The binder, an antibody Fv, covers a surface of an ArsR family transcriptional regulator where helices meet a set of strands and their connecting loops. This surface mixes hydrophobic side chains with charged ones and exposed backbone. All structures and binding outcomes described here are computed, and none has been measured.

Target sequence: MKMEWTLKTDEELRESLRICQFDEGELERQAAFHKGLADPTRLKIVRLLGIAPMCLCELSSALEMPNSTLTHHLRLLERGEVIRSTRLGRNTVFQLTEKEVGEHV

Starting binder: VH: QVQLVQSGAEVKKPGASVKVSCKASGYTFTWWVLHWVRQAPGQGLEWMGYIIPDDGSAKYHQNFKDRVTMTRDTSISTAYMELSRLRSDDTAVYYCARFGLLSTGAISFAYWGQGTTVTVSS VL: DIVMSQSPSSLSASVGDRVTITCKSSQSLYYDFYDINLLAWYQQKPGKSPKLLIYWGSTLLSGVPDRFSGSGSGTDFTLTISSLQPEDFATYYCQQGRIPITFGQGTKLEIK

In silico complex, binder last:
């Protein structure tokens, strides 16, 4: 027995999308969050920051990674709201946010 | 809001083991280290170690290294501390705790479980 | 392990008094790179979990009354309550933030 399902016209599909009332800003924030986490190096950064807040030099030493490369990763994590930074003395220190992962993002 | 909810009180005999649970909510469980701290009756606070929930690795204070095991179940956002070969001086309240944000107590324990009383008596 | 020596062990005072509690570490807690002290103060009431009051030696946690203050640097730290209130009856602990973490022995504050 072959399963069948009803195909909608292009117009019917467009109307279904209008009813969803997308929040484009929220979709962009969600996309940035997932992009921030979609890299093995950035996942290592998240693990390290789970232990304690760290500056660029501490992360660079732990990951054995040049500052310029690491700065790129940190920017993507910040854009994704995975981490935030603040000043502590002369240094910028990074820390995880309390953002929940999963269906609530 | 961050919450740490622990399992109920336990009464154990010397030589037994106890396993205390700590269920986390209000944050991404696998991202944040959880610490364990105990307090004997009328005594101060004693740090036991921490677990990294993402991979399950742990660091133990030397005084507990031989007897403590810290584990977790990421599917239910729960950490566990198991203490074996119990002695009467292991009678204490056991807490799980987490560091706060940089603006709310970074590298200090801003969040505590309610505590789990473990009584070891013959 | 870094030893944290807290004094006094107990203290009786009246509502409105200024009280001070001291904490001395066996090693400097000053972290020059970040210009902070790795020292926190907690309040604990009977049957309750500890409550963070002060971190980095002197930074008051949001929501903590401003009658509480922390001072000191390096090895010598002080918690001050400028005008003692009835709800301040508790035991107070200092904590150093290097691994392994250690706490002071506690100061029990009793209100007359």
């Amino acid at each position: 027995m072959k399963m069948e399902w009803t195909l909608k016209t292009d117009e019917e599909l467009r109307e279904s999308l209008r009813i969803c009332q997308f929040d484009e800003g929220e979709l962009e924030r969600q996309a940035a969050f997932h992009k921030g986490l979609a890299d093995p190096t950035r996942l290592k950064i998240v693990r390290l920051l789970g232990i304690a807040p760290m500056c660029l030099c501490e992360l660079s030493s732990a990951l054995e990674m040049p500052n310029s490369t690491l700065t790129h990763h940190l920017r993507l994590l910040e854009r994704g709201e995975v981490i935030r930074s603040t000043r502590l003395g002369r240094n910028t220190v990074f820390q995880l946010t309390e953002k929940e992962v999963g269906e609530h993002v | 809001q961050v919450q740490l909810v622990q399992s109920g009180a336990e009464v154990k005999k010397p030589g037994a083991s106890v396993k205390v649970s700590c269920k986390a909510s209000g944050y991404t469980f696998t991202w944040w280290v959880l610490h364990w701290v105990r307090q004997a009756p009328g005594q101060g606070l004693e740090w036991m170690g921490y677990i990294i929930p993402d991979d399950g690795s742990a660091k133990y204070h030397q005084n507990f290294k031989d007897r403590v095991t810290m584990t977790r179940d990421t599917s239910i956002s729960t950490a566990y501390m198991e203490l074996s070969r119990l002695r009467s001086d292991d009678t204490a309240v056991y807490y799980c705790a987490r560091f706060g944000l940089l603006s709310t107590g970074a590298i200090s324990f801003a969040y505590w479980g309610q505590g789990t009383t473990v009584t070891v008596s013959s | 392990d870094i030893v944290m020596s807290q004094s006094p062990s107990s203290l009786s005072a009246s509502v409105g008094d200024r009280v001070t509690i001291t904490c001395k570490s066996s090693q400097s807690l000053y972290y020059d790179f970040y210009d902070i002290n790795l020292l926190a103060w907690y309040q604990q009431k009977p049957g309750k979990s500890p409550k963070l009051l002060i971190y980095w030696g002197s930074t008051l946690l949001s929501g903590v009354p401003d009658r509480f203050s922390g001072s000191g640097s390096g090895t010598d730290f002080t918690l001050t309550i400028s005008s003692l209130q009835p709800e301040d009856f508790a035991t107070y602990y200092c904590q150093q933030g290097r691994i392994p973490i250690t706490f002071g022995q506690g100061t029990k504050l009793e209100i007359k």

Binder residues carry the prefix H: for the heavy chain or L: for the light chain, and target residues have no prefix. Numbering is sequential along each chain and follows no antibody scheme. Each candidate is compared with the reference, the best design up to that point, which at first is the starting binder.

Candidate 1 combines H:L102N, H:Y111N and L:I36M. In the reference, H:L102 lies against P53, T86, V93 and Q95, H:Y111 hydrogen-bonds to E98, and L:I36 touches L88. The set is predicted to diminish binding sharply, and no reliable complex emerges. Putting a polar amide on the largely nonpolar patch under H:L102 is a plausible cause, although the changes cannot be separated.

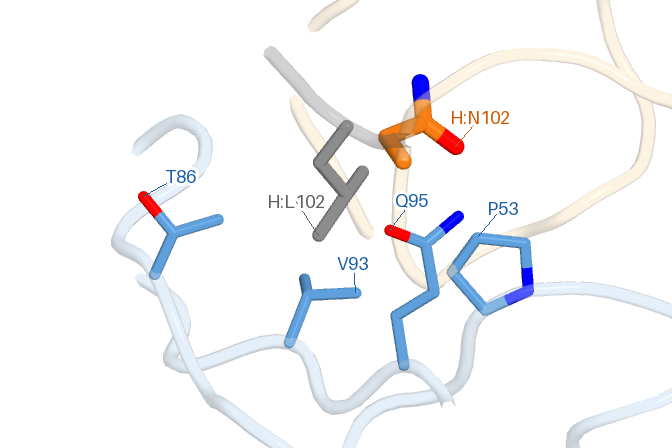
H:L102N is overlaid on the reference pose, with the old side chain gray, the new one orange, and target residues P53, T86, V93 and Q95 blue. Only one of the repeated predictions is pictured each time, with dashes for its possible hydrogen bonds; the text counts only contacts that most of the models share.

Candidate 2 carries H:W31T and H:W32Y in CDR-H1. H:W31 sits among the hydrophobic F33, L37, V46, V82, L96 and V101, while H:W32 rests on Q95 and L96. Predicted binding is greatly diminished, leaving the binder without a dependable placement. Threonine is probably too small to fill the space around H:W31, though the neighbouring tyrosine may contribute.

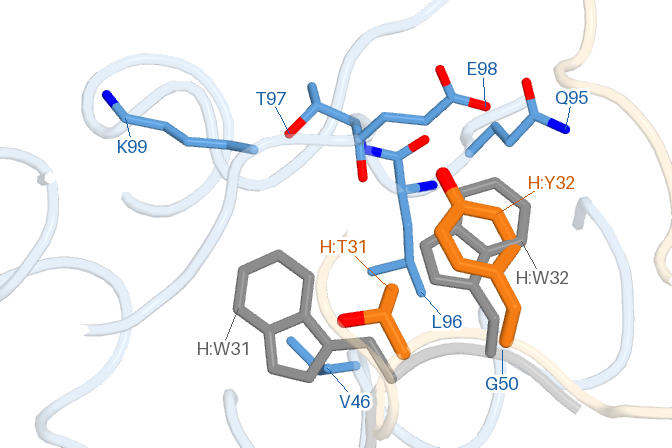
H:W31T and H:W32Y are overlaid on the reference pose near V46, G50, Q95 and L96.

Candidate 3 pairs H:G26P with L:Y34W. The H:G26 backbone hydrogen-bonds to E100, and L:Y34 lies against L88, N91 and V93 while hydrogen-bonding to E58 and the C55 backbone. The pair is predicted to diminish binding severely. The new contacts cannot be assigned, but proline may restrict a backbone that needs glycine's freedom, or tryptophan may crowd the tyrosine's site.

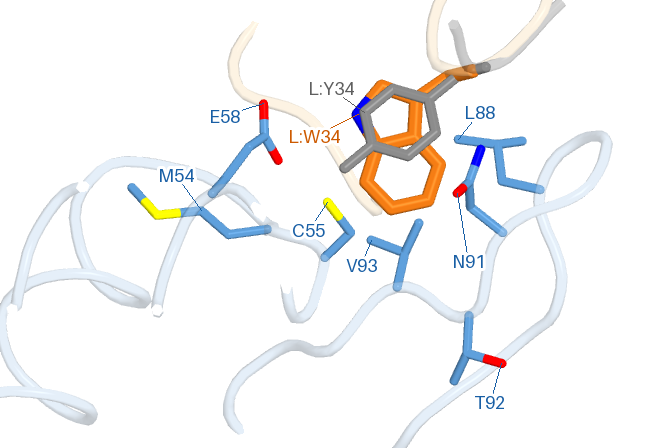
L:Y34W is placed on the reference pose among C55, E58, L88, N91 and V93.

Candidate 4 makes the changes H:D54S and H:L101I. H:D54 forms a salt bridge with R47, and H:L101 leans on E98. Computed binding is again greatly diminished, with no trustworthy bound arrangement. Serine cannot supply the charge that complements R47, and a β-branched isoleucine may distort CDR-H3, so either could be responsible.

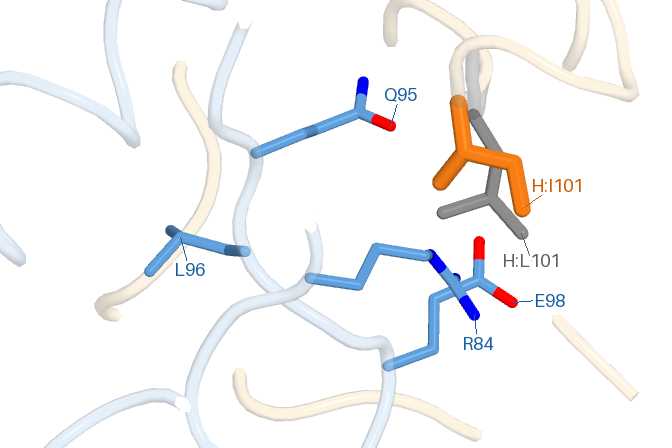
H:L101I is overlaid on the reference pose beside R84, Q95, L96 and E98.

Candidate 5 has only H:W32F, at the tryptophan that touches Q95 and L96. Predicted binding is essentially unchanged, and the change is not kept. Phenylalanine meets L96, T97 and E98, while H:V33 loses its packing against G50 and H:G100 its backbone hydrogen bond to Q95. The smaller ring appears to be an adequate substitute.

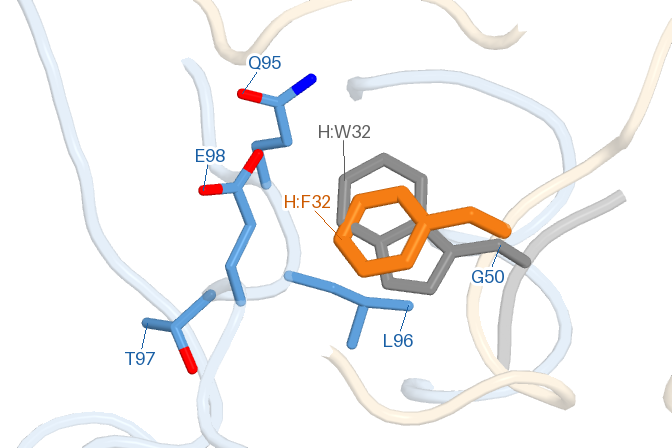
H:W32F is shown with G50, Q95, L96, T97 and E98.

Candidate 6 joins the same H:W32F to H:T28I and L:F33N. H:T28 hydrogen-bonds to the backbone of K99 and V101, and L:F33 covers C55, C57 and N91. The combination is predicted to boost binding and becomes the reference. H:I28 now rests on K99 and E100, H:F32 touches L96, and L:N33 keeps only the backbone hydrogen bond to N91. Elsewhere, H:I52 reaches R47 and L:Y34 gains a backbone hydrogen bond with G89, although L:I36 leaves L88. Since H:W32F alone is neutral, the gain presumably involves one or both of the other changes.

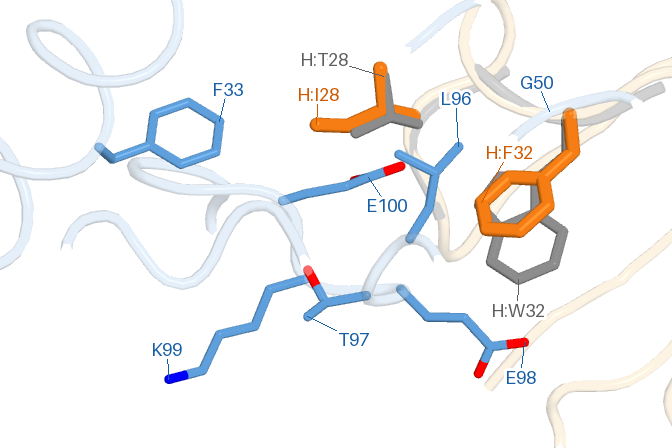
H:W32F and H:T28I are shown near F33, L96, K99 and E100.

Candidate 7 introduces H:V33F and H:G100Q. H:V33 touches I51 and pairs its backbone with that of G50, whereas H:G100 has no persistent target contact. These changes are predicted to diminish binding greatly, and the complex is too uncertain to interpret. Both add bulk, which may prevent close approach to the target or disturb the binder's own loops.

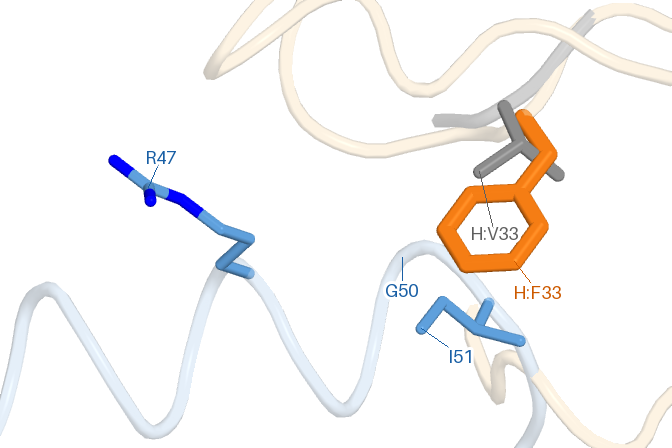
H:V33F is laid over the reference pose next to R47, G50 and I51.

Candidate 8 comprises H:G26S, H:F32Q and L:N33Y. H:G26 grazes E100, H:F32 rests on L96, and the L:N33 backbone bonds to N91. Modelled binding is diminished. L:Y33 restores ring contacts with C55, C57 and N91, but H:S26 and H:Q32 only skim the target, and the backbone bond between H:V33 and G50 disappears. Losing the ring at H:32 may loosen CDR-H1, though that change is not isolated.

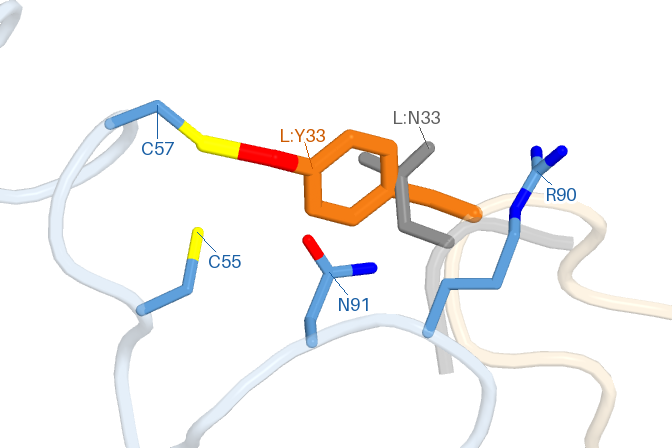
L:N33Y is shown with C55, C57, R90 and N91.

Candidate 9 couples H:I107L with L:Y34F. H:I107 only brushes P53, while L:Y34 hydrogen-bonds to C55, E58 and G89 and lies against L88 and V93. The pair is predicted to boost binding, and both changes are carried forward. H:L107 settles on A52 and P53. L:F34 gives up the hydrogen bonds and sits among P53, M54, L88 and V93, while L:N33 takes up a hydrogen bond to E58. Better nonpolar packing around P53, from either chain, may explain the gain.

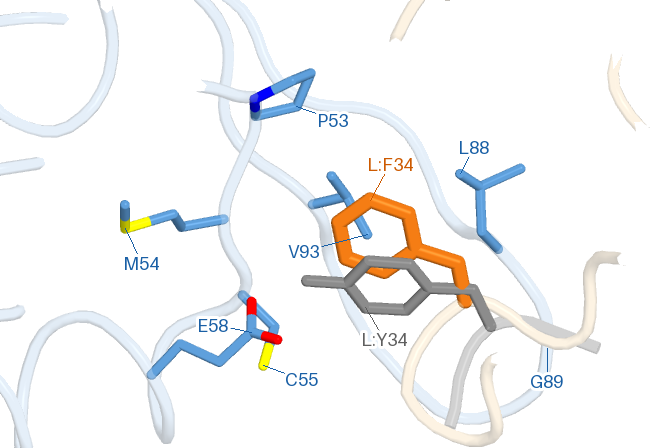
L:Y34F is shown among P53, M54, C55, E58, L88, G89 and V93.

Candidate 10 places tyrosines through H:F32Y and L:N33Y. In the current reference, H:F32 touches L96 and E98, and L:N33 contacts C55 and hydrogen-bonds to E58. Together they are predicted to diminish binding. H:Y32 stays on L96 and adds a hydrogen bond to the T97 backbone, while L:Y33 covers C55, C57 and E58 without bonding to E58. The extra bulk or the cost of desolvating a hydroxyl may outweigh the new contacts.

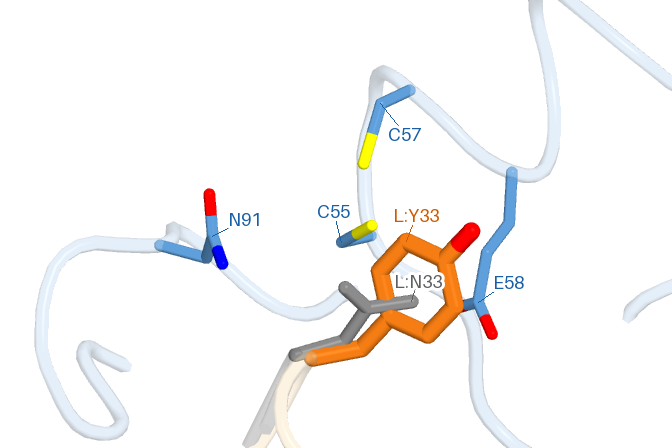
L:N33Y is shown beside C55, C57, E58 and N91.

Candidate 11 contains H:G26S, L:Y31E and L:F34M. H:G26 scarcely reaches E98, L:Y31 hydrogen-bonds to E58, and L:F34 occupies the patch of P53, M54, L88 and V93. The prediction is diminished binding. H:S26 remains marginal, L:M34 lacks the M54 contact, and L:E31 brings a negative charge close to E58. Repulsion is a likely contributor, perhaps along with the loss of the ring at L:34.

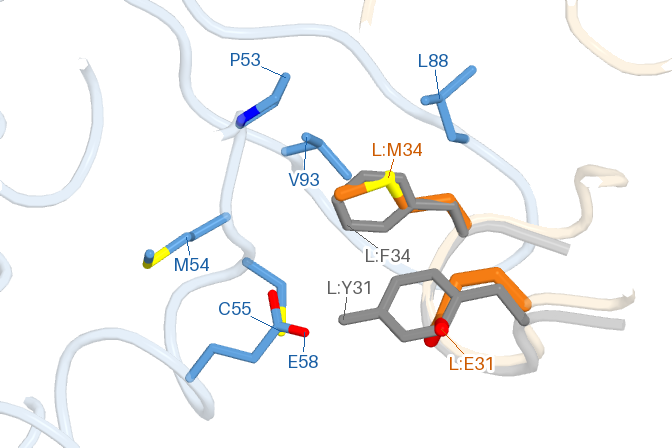
L:F34M and L:Y31E are shown with P53, M54, E58, L88 and V93.

Candidate 12 brings together H:F99H, H:Y111Q and L:F34Y. H:F99 and H:Y111 make only glancing contact with I51 and E98, respectively, and L:F34 sits on its nonpolar patch. This set is also predicted to diminish binding. Neither new heavy-chain residue holds a target contact. L:Y34 recovers its earlier hydrogen bonds, while L:N33 loses its bond to E58 and H:L107 leaves A52. The tyrosine may simply displace another partner of E58, but its share of the loss is unknown.

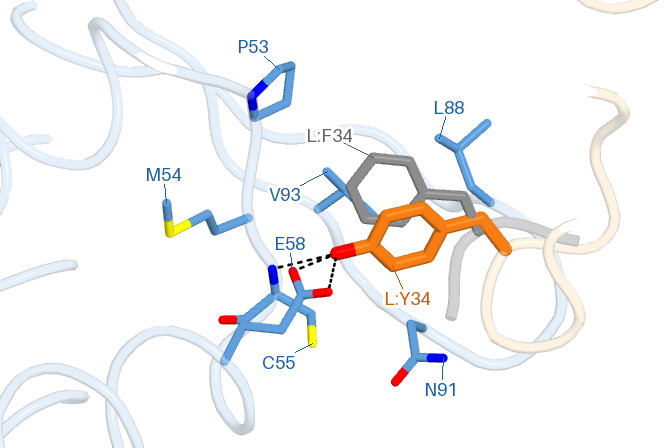
L:F34Y is shown among P53, M54, C55, E58, L88, N91 and V93.

Candidate 13 has the single change L:N33K, at the asparagine that touches C55 and hydrogen-bonds to E58 and N91. Predicted binding holds about level, so the reference stays. Lysine lies along C57 and E58 and preserves the backbone bond to N91. The hydrogen bond to E58 thus seems dispensable, possibly because a nearby positive charge compensates.

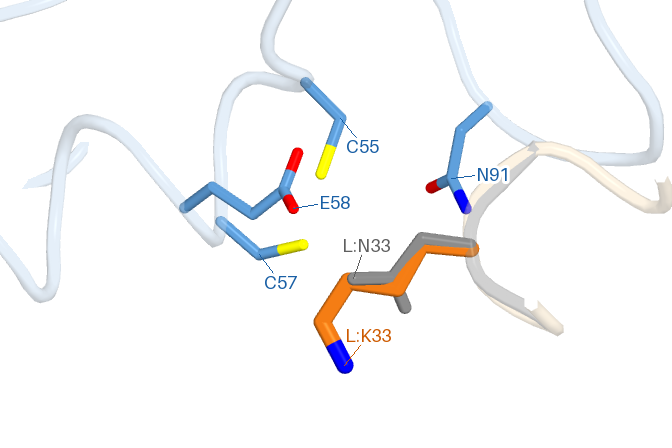
L:N33K is shown next to C55, C57, E58 and N91.

Candidate 14 applies H:L101R, H:L107V and L:F34V. H:L101 leans on E98, H:L107 on A52 and P53, and L:F34 on P53, M54, L88 and V93. The changes are predicted to diminish binding steeply, and no credible bound geometry results. The short valines probably leave the surface around P53 poorly covered, and arginine may not fit at H:101 despite the nearby E98.

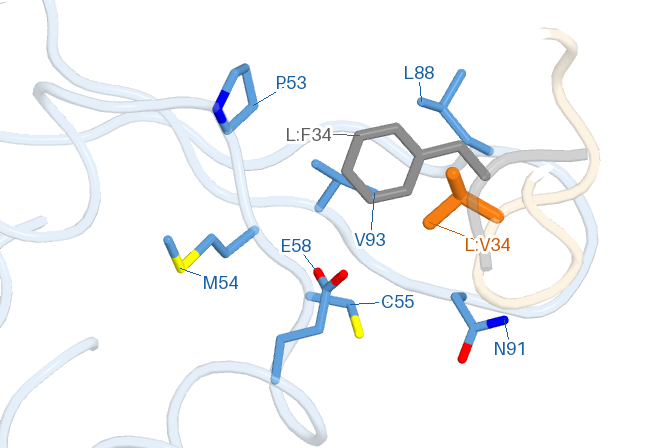
L:F34V is shown with P53, M54, C55, L88 and V93.

Candidate 15 combines the reversion H:I28T with H:V33L. H:I28 touches E100, and H:V33 contacts I51 and bonds to the G50 backbone. Computed binding is diminished. H:T28 regains its hydrogen bonds to K99 and V101, whereas H:L33 presses on G50 and I51 without the backbone bond, and H:I52 parts from R47. As in candidate 7, a larger side chain at H:33 may hold the binder away from this helix, although neither candidate tests it alone.

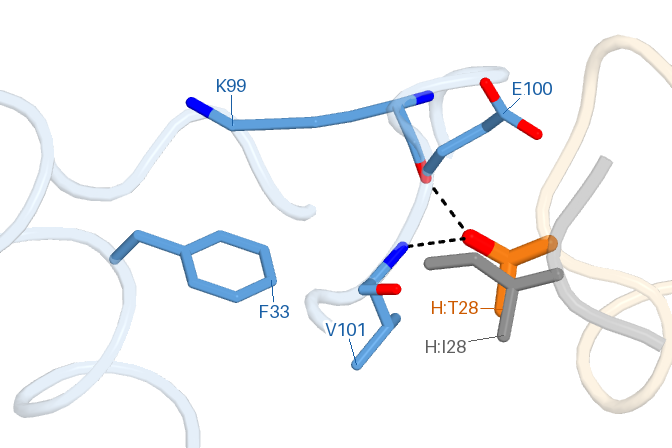
H:I28T is shown near F33, K99, E100 and V101.

Candidate 16 carries only H:F99N, at a CDR-H3 residue that just grazes I51. This one change is predicted to diminish binding greatly, leaving no reliable complex. The target contacts do not explain the result. The ring may instead support CDR-H3 from within the binder, which would fit the milder loss when the aromatic histidine takes its place in candidate 12.

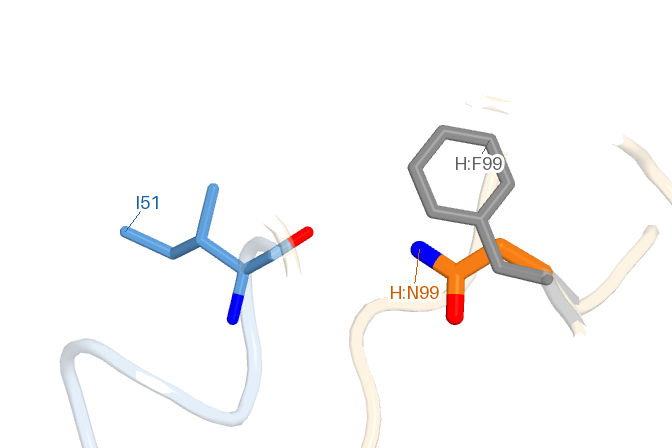
H:F99N is overlaid on the reference pose beside I51.

Candidate 17 carries only H:L107W, at the leucine resting on A52 and P53. It is predicted to boost binding and becomes the reference. Tryptophan keeps the same partners, and H:A106 now also meets P53. L:F34 trades P53 for C55 and a backbone bond with G89, while H:I52 leaves I51. The gain belongs to this change, probably because the broad indole covers the alanine and the proline ring more fully.

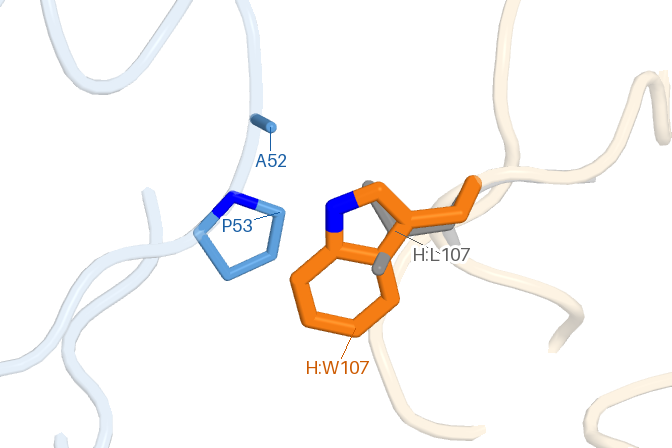
H:L107W is shown against A52 and P53.

Candidate 18 makes the change H:I28E, where the isoleucine now only brushes K99. Modelled binding is about the same, and the reference is retained. Glutamate touches V101 and hydrogen-bonds to its backbone, and H:W31 also reaches V101. These contacts bring no net benefit, perhaps because desolvating the charge offsets them.

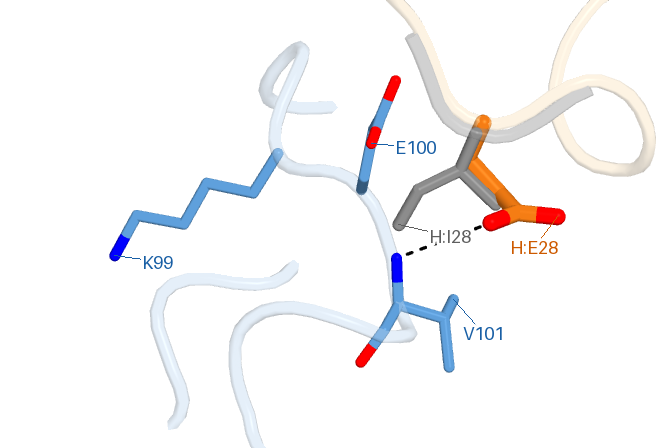
H:I28E is shown with K99, E100 and V101.

The best design overall is candidate 17, which differs from the start by H:T28I, H:W32F, H:I107W, L:F33N and L:Y34F. Together these changes are predicted to boost binding greatly over the starting binder, although confidence in the modelled interface is only moderate.

Final binder: VH: QVQLVQSGAEVKKPGASVKVSCKASGYIFTWFVLHWVRQAPGQGLEWMGYIIPDDGSAKYHQNFKDRVTMTRDTSISTAYMELSRLRSDDTAVYYCARFGLLSTGAWSFAYWGQGTTVTVSS VL: DIVMSQSPSSLSASVGDRVTITCKSSQSLYYDNFDINLLAWYQQKPGKSPKLLIYWGSTLLSGVPDRFSGSGSGTDFTLTISSLQPEDFATYYCQQGRIPITFGQGTKLEIK

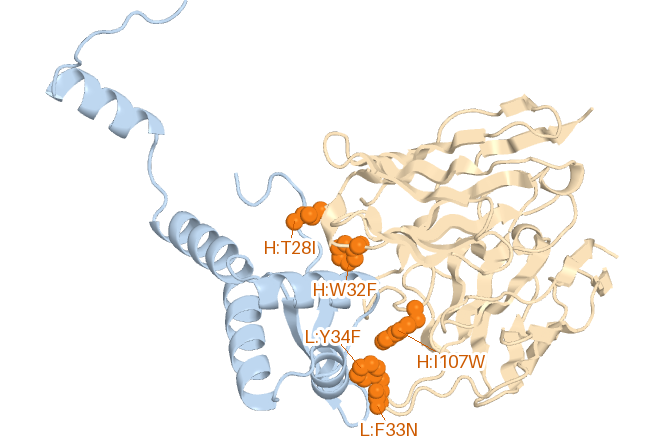
The whole final complex is shown with the target pale blue, the binder pale orange, and the side chains that differ from the start as orange spheres.

Against this target, the predictions favor large nonpolar side chains on the hydrophobic patches. H:W31 fills the site formed by F33, L37, V46, V82 and L96, with phenylalanine or tryptophan beside it at H:32. H:L102 lies on P53 and V93, and L:F34 spans M54, L88 and V93. Tryptophan at H:107, over A52 and P53, is the only gain traced to a single change. Around these patches, the favored design complements the target's charges: H:D54 and H:D55 face R47, H:R98 faces E98, L:D32 faces R90, and L:Y31 and L:N33 donate hydrogen bonds to E58. Lysine serves about as well at L:33, and H:28 accepts either isoleucine or glutamate.

The predictions also favor keeping phenylalanine at H:99, despite its minimal target contact, and a compact valine at H:33, where the backbone pairs with G50. The remaining cautions rest on combined changes and are less certain. They weigh against small or polar replacements for H:W31 and H:L102, valines at H:107 and L:34, tryptophan at L:34, tyrosine at H:32 or L:33, loss of the charge at H:54, and an acidic side chain next to E58.